# Fitting an antibody to a fungal DRBM protein

The target is a DRBM domain-containing protein from the sordariomyceta fungi, possibly just one domain of it. The site combines a helical face with neighbouring loops.

Target sequence: MPSRAHSSSGSSASSTSSWQDRLEEICRGAQLMPPVFQIVSDRRGGRTAWSSRVTVYGQTLAARYWYDGKNLNNAREDAAECAIKWLGTVNDQPRYRSWGTWY

Starting antibody Fv: VH: QVQLVQSGAEVKKPGASVKVSCKASGYTSLVFFIHWVRQAPGQGLEWMGRIWEFINKPKYAPRLQDRVTMTRDTSTSTVYMELSSLRSEDTAVYYCARGSVLLLTPDMVWGQGTTVTVSS VL: DVVMTQSPLSLPVTLGQPASISCKSSQSLLDSDGYNYLNWFQQRPGQSPRRLIYKVSERDSGVPDRFSGSGSGTDFTLKISRVEAEDVGVYYCMQLLRGQFTFGQGTRLEIK

Predicted complex (target, then binder):
Amino acid sequence: MPSRAHSSSGSSASSTSSWQDRLEEICRGAQLMPPVFQIVSDRRGGRTAWSSRVTVYGQTLAARYWYDGKNLNNAREDAAECAIKWLGTVNDQPRYRSWGTWY
Amino acid sequence: QVQLVQSGAEVKKPGASVKVSCKASGYTSLVFFIHWVRQAPGQGLEWMGRIWEFINKPKYAPRLQDRVTMTRDTSTSTVYMELSSLRSEDTAVYYCARGSVLLLTPDMVWGQGTTVTVSS
Amino acid sequence: DVVMTQSPLSLPVTLGQPASISCKSSQSLLDSDGYNYLNWFQQRPGQSPRRLIYKVSERDSGVPDRFSGSGSGTDFTLKISRVEAEDVGVYYCMQLLRGQFTFGQGTRLEIK
């Protein structure tokens, strides 16, 4: 039986439709530094939940939700979506504080 | 090179509506607002509002917000400005202009203008 | 809302001489990010507007160095060090604080 090497590179999620790809495209087109993602965790009662932040245009935006550790890309997608929506309103409202900085 | 091409001149009667198109060619619209600015004959520039072609969330000049509607068609990279309840003072050249969602950047591109005449 | 007031509204200038246009805003254009949100535009006869200056003093690409902008807060100035025939047109300041644009009335520059 001939072995068939499957290319694992065929993810359709790598298209320009993902929030992370769209955010990178926006930053590149506006001549900004690329977005920088950070993964964050919170441990409670022996369970670890995961989320993401993204820094773009001098602001750090947090994802809305917490994810289990096998879904870290969903955390980055959530953060990217929040950042894109913020960019559409960035000059209408005061800038948000970075995640983890409270007033 | 990005260009903005606007629809042709319009002649309208008072009380009608006009819808002007602005089509971007060349580069993606994901990073830009499209602004609308009008200029009555012999007068200065008046900003009417802007829309982000990527996320349909327009912002209108308060003076016009009751009569202006901006929409988009992402499949054709086209933005529309509709002005209703036209009056003779709405006679103007209507420009679209592309600016970054980040206001303090160097890039801005203007359409050729669309003359709208409202004759009584 | 922010009101932008230009002076003079009409500016006849001898070719080769300097020109100066004042722009005053009803509110400070200095935002919490430390930048003043003011641009200058030129409109030559029969043409679409063109941006000359952004961020008070930064010349746009292809704008000659005889154009300069200055000011902060509520008071801004556009200067042309030596007026040339191609400089004929109307000059507008524009505030863009919070993504809402407001133009001054315009200053018509003419060669006497």

HC and LC denote the binder's heavy and light chains, each numbered sequentially. All structures and outcomes here come from computation, not measurement.

Initially, the binder's CDR-H1 and CDR-H2 loops meet the helices around target I26, I84 and G88, while CDR-H3 and CDR-L1 reach the target loop spanning N91 to R95. Each round alters the current lead, the best design so far.

## The heavy chain and target D92

Problem: What do HC R50→T and LC R98→L do together?

Solution: They are predicted to weaken binding. HC R50, in CDR-H2, forms a salt bridge with target D92, while LC R98 only grazes that loop. The variant cannot be placed reliably, but neutral threonine cannot keep the bridge, a plausible cost. The starting design stays.

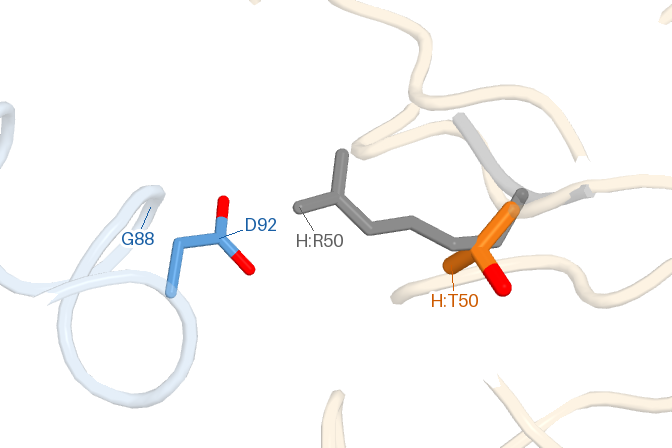
HC R50→T, overlaid on the earlier pose, with the old side chain gray, the new one orange, and target G88 and D92 blue. Throughout, dashed lines are the polar contacts of just the one model drawn; some don't hold up in repeat predictions, and the text doesn't count them.

Problem: How do HC T28→G and HC V31→R fare in CDR-H1?

Solution: The result is a predicted loss. HC T28 has no lasting contact, whereas HC V31 rests against target I26. Arginine may suit that greasy neighbour poorly, or glycine may loosen the loop; no dependable pose emerges to tell us.

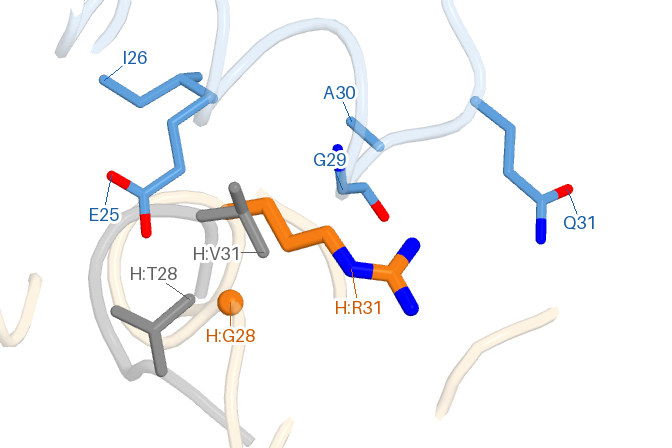
HC V31→R and T28→G, overlaid on the earlier pose near target E25, I26 and A30.

Problem: What about HC R50→K with HC D107→G?

Solution: The modelled interface holds about level, and neither swap is kept. Lysine preserves the salt bridge to target D92, suggesting that positive charge matters more here than arginine's shape. HC position 107, in CDR-H3, has no steady partner before or after.

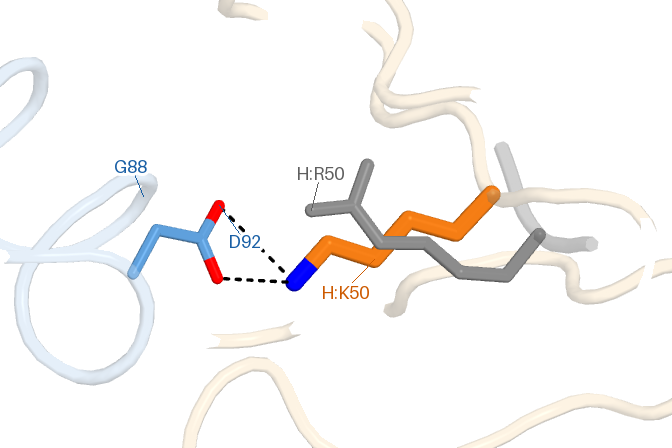
HC R50→K beside target G88 and D92.

Problem: Suppose we combine HC V31→Y, W52→L and L103→P?

Solution: This is expected to be a weaker binder. In the current lead, HC V31 meets target I26, HC W52 covers target I84 and G88, and HC L103 lies against target N91. With all of these reshaped and the new pose uncertain, no single swap can be blamed.

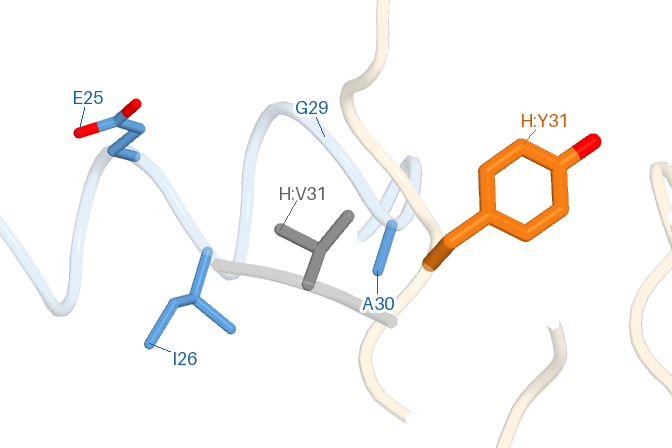
HC V31→Y, overlaid on the earlier pose near target E25, I26 and A30.

Problem: Where do HC L30→M, V31→I and K59→H take us?

Solution: To a predicted loss. The CDR-H1 swaps are conservative, and HC L30 has no regular contact to lose. HC K59, however, pairs with target D92, and mostly neutral histidine probably replaces it poorly. That remains an inference, since the variant's placement is unresolved.

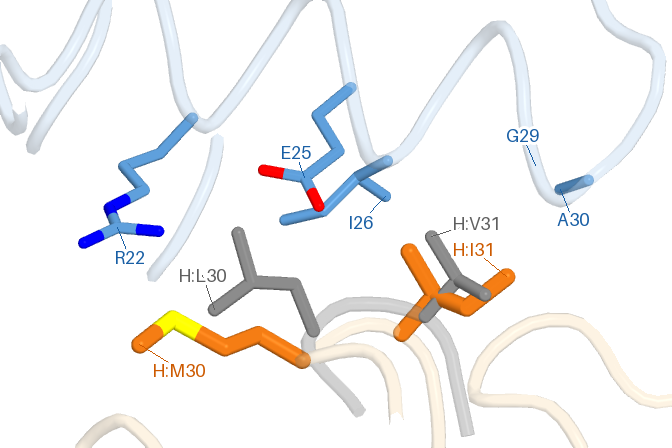
HC V31→I and L30→M near target R22, E25 and I26.

## The light chain and the target loop

Problem: What follows from HC L103→A with LC R98→P and G99→N?

Solution: The modelled interface deteriorates. HC L103 originally leans on target N91, which both of these CDR-L3 residues brush. Alanine offers less surface, and adding proline while removing glycine could restrict the light-chain loop, though no trustworthy pose confirms either idea.

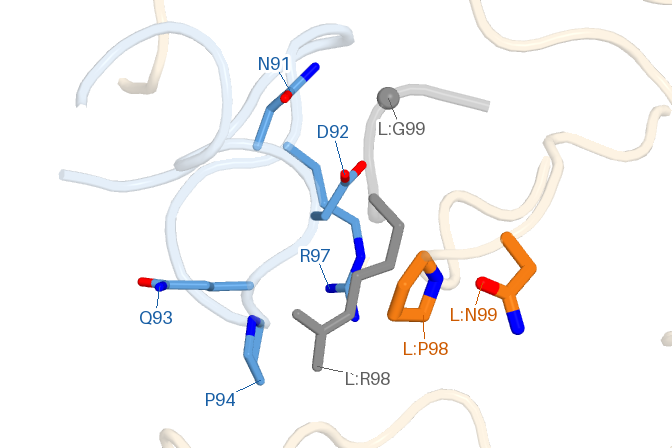
LC R98→P and G99→N beside target N91, D92, Q93 and P94.

Problem: How does HC T28→G behave alongside LC Y37→L?

Solution: Binding is predicted to weaken. Neither original residue consistently touches the target, and the variant has no clear placement, so the contacts leave this unexplained.

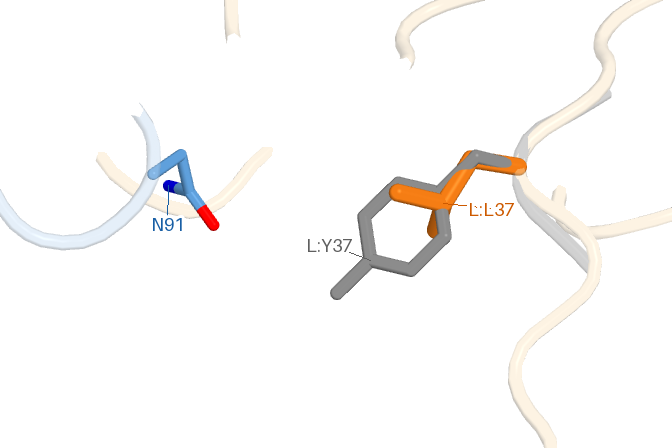
LC Y37→L, overlaid on the earlier pose near target N91.

## CDR-H2 and its neighbours

Problem: What happens with HC L30→R, F54→E and V101→T?

Solution: A predicted loss follows. HC F54 nestles against target W19, R22 and I84, HC V101 makes a backbone hydrogen bond with target N91, and HC L30 is unengaged. Burying glutamate in a largely hydrophobic patch may be costly, even near an arginine, but the new geometry is uncertain.

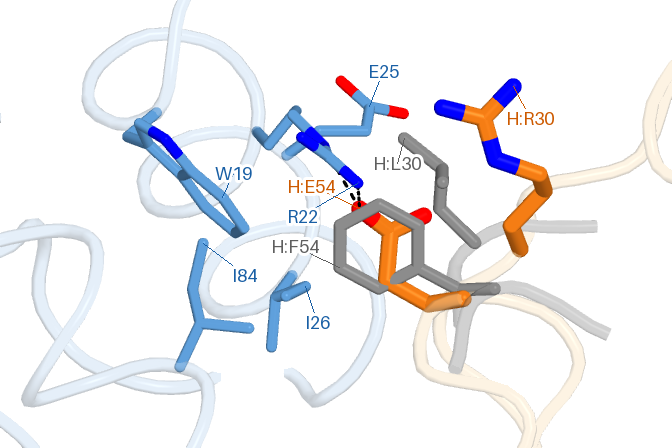
HC F54→E and L30→R near target W19, R22, I26 and I84.

Problem: And HC K57→F and K59→A, with LC Y37→H?

Solution: Expect a weaker binder, leaving the starting design as the current lead. HC K57 originally sits against target T89, and LC Y37 has no firm partner. The variant's pose is unsettled, but alanine cannot supply HC K59's salt bridge to target D92, making it a reasonable suspect.

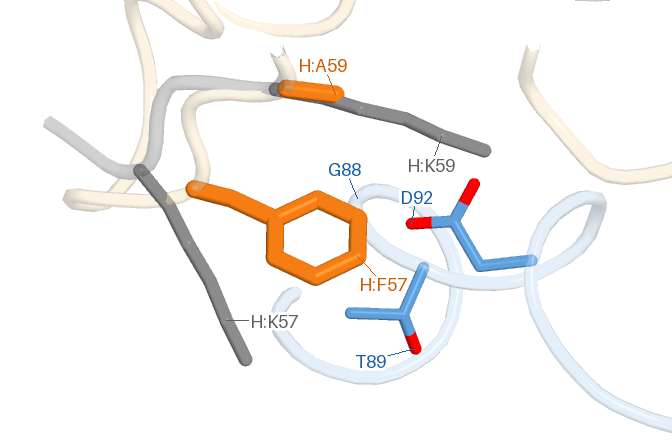
HC K57→F and K59→A, overlaid on the earlier pose near target G88, T89 and D92.

Problem: What comes of HC F54→V with HC L103→P?

Solution: The modelled interface improves, and both swaps enter the current lead. The binder shifts, with HC V54 meeting target I26 in place of W19, R22 and I84. HC P103 keeps target N91 and adds R95, while LC R98 settles against target Q93. Smaller valine and a stiffer CDR-H3 may allow a better seating. Neither swap is isolated, and the same proline appeared in an earlier losing combination.

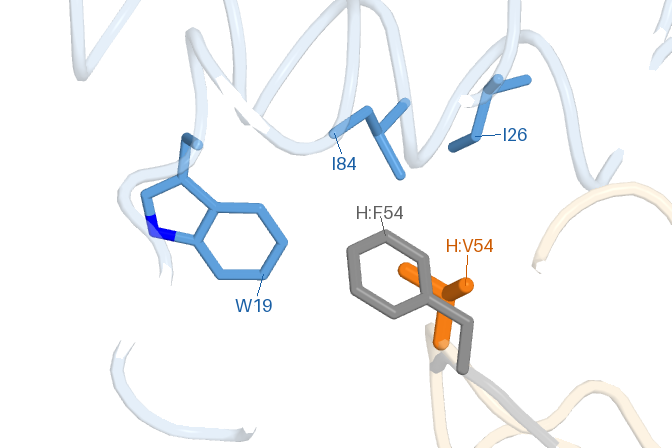
HC F54→V, with the old binder overlaid on the new pose, near target W19, I26 and I84.

## CDR-H3 and target N91

Problem: What is the effect of HC P103→A with LC Y37→T?

Solution: The pair is predicted to weaken binding. Alanine merely skims target N91 and loses R95. LC Y37, which in the current lead lies against target R95 and hydrogen-bonds to it, gives way to a threonine that does neither. The pose moves, and HC L102 exchanges target A30 and Y57 for L87. A looser hold on target R95 may explain the result.

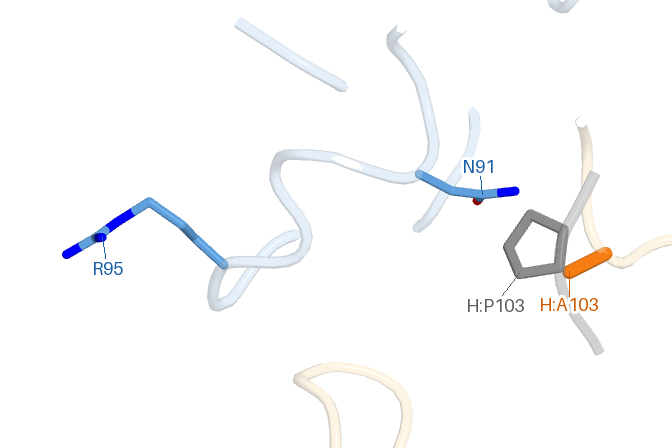
HC P103→A beside target N91 and R95.

Problem: How would you judge HC V101→L with LC G99→N?

Solution: It is a predicted loss. Leucine forfeits the backbone hydrogen bond to target N91 and only brushes the helices. LC N99 retains its own backbone bond to target N91 and adds a hydrogen bond to target D92, and LC D31 gains a salt bridge to target R95. Yet HC K59 loses its bridge to target D92, and CDR-H3 loses packing against target A30 and R95. The new polar contacts apparently fail to compensate.

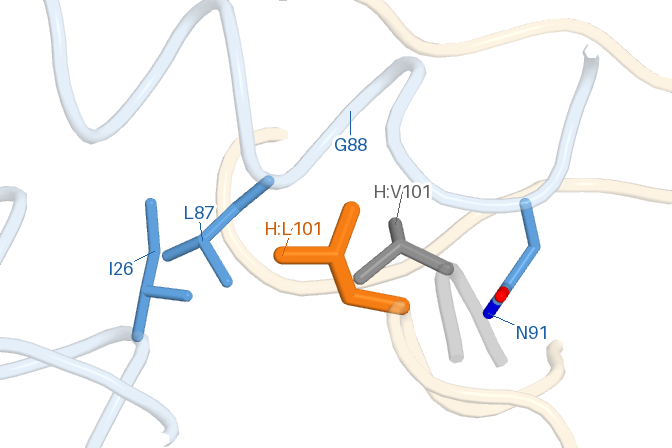
HC V101→L among target I26, L87, G88 and N91.

## The helical face

Problem: What do you expect from HC L30→N, W52→F and K57→Q?

Solution: They bring a large predicted gain, and all join the current lead. HC L30 had lain across target R22, E25 and I26; asparagine just grazes R22. Phenylalanine keeps target I84 and G88 but releases I26, and glutamine lightly meets target G88 and T89, where lysine had lost its hold.

As the binder shifts, HC S29 hydrogen-bonds to target E25, and HC V31 and V54 close against target R22, although HC P103 leaves target R95. Trimming bulk may let neighbours fit better, but the credit belongs to the combination.

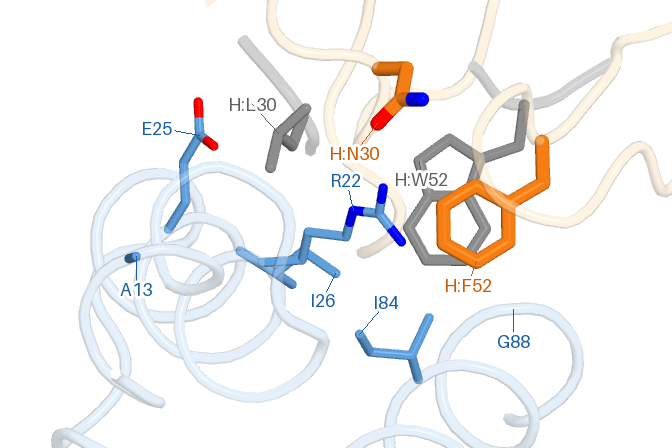
HC W52→F and L30→N near target R22, E25, I26, I84 and G88.

Problem: How do HC N30→D and F52→R fare with LC D33→S?

Solution: The modelled interface deteriorates sharply. Arginine still covers target I84 and G88, even hydrogen-bonding to the I84 backbone. Aspartate meets target I26, and serine drops a faint contact with target R95. Despite further new hydrogen bonds, HC V31 loses target R22 and E25, and HC V54 loses target W19. Lost packing and a partly buried charge are plausible causes.

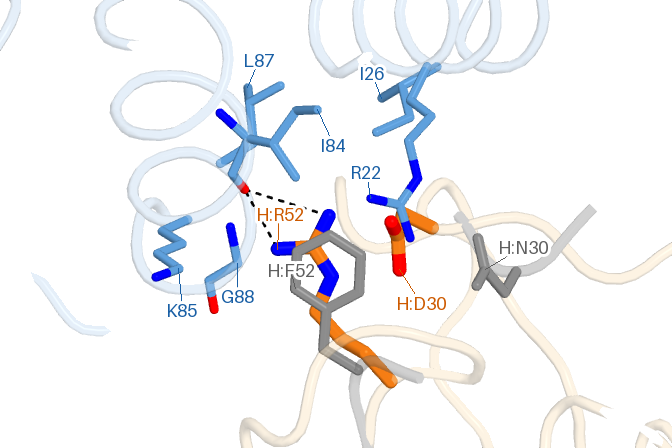
HC F52→R and N30→D near target R22, I26, I84 and G88.

Problem: What about HC V54→R and P106→N with LC S32→Q?

Solution: This is expected to be a far weaker binder. In the current lead, HC V54 presses against target W19 and R22, HC P106 meets target Q31, and LC S32 hydrogen-bonds to the backbone of target R95. Arginine could crowd the patch and repel target R22, though without a reliable pose that is conjecture.

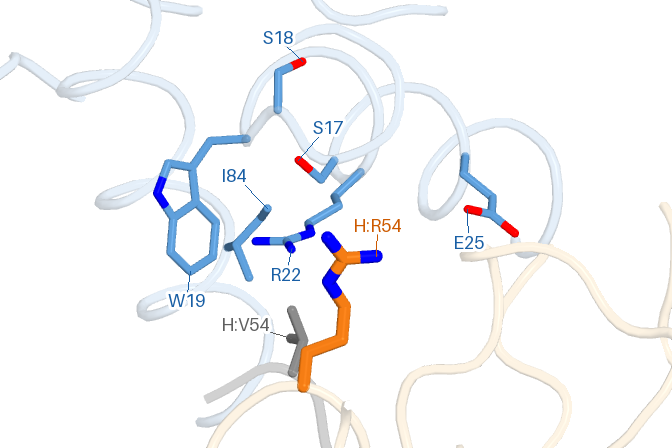
HC V54→R, overlaid on the earlier pose near target W19, R22, E25 and I84.

## The whole interface

The best design carries HC L30→N, W52→F, F54→V, K57→Q and L103→P. Its interface is confidently modelled and represents a large predicted gain over the start.

Final sequence: VH: QVQLVQSGAEVKKPGASVKVSCKASGYTSNVFFIHWVRQAPGQGLEWMGRIFEVINQPKYAPRLQDRVTMTRDTSTSTVYMELSSLRSEDTAVYYCARGSVLPLTPDMVWGQGTTVTVSS VL: DVVMTQSPLSLPVTLGQPASISCKSSQSLLDSDGYNYLNWFQQRPGQSPRRLIYKVSERDSGVPDRFSGSGSGTDFTLKISRVEAEDVGVYYCMQLLRGQFTFGQGTRLEIK

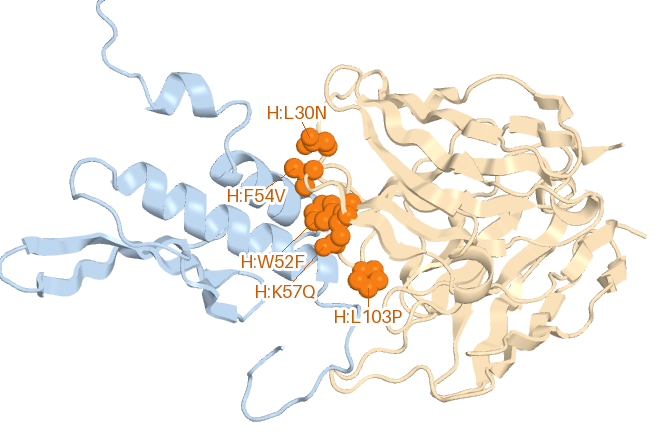
The final complex, with the target pale blue, the binder pale orange and side chains that differ from the start as orange spheres.

On the helices, the predictions favor hydrophobic side chains of moderate size: HC V31 against target I26, HC F52 over target I84 and G88, and HC V54 against target W19 and R22. HC Y27 and S29 supply hydrogen bonds to target E25, and HC L102 covers target A30, L32 and Y57. Neutral polar residues at HC 30 and 57 accompany this fit.

Along the loop, they favor complementary charges, with HC R50 and K59 at target D92 and LC D31 at target R95. HC P103 and the backbone of LC G99 hold target N91.

They disfavor combinations that put charge at HC 31, 52 or 54, or remove it from HC 50 or 59. Because the swaps came in groups, these preferences for individual positions remain inferences.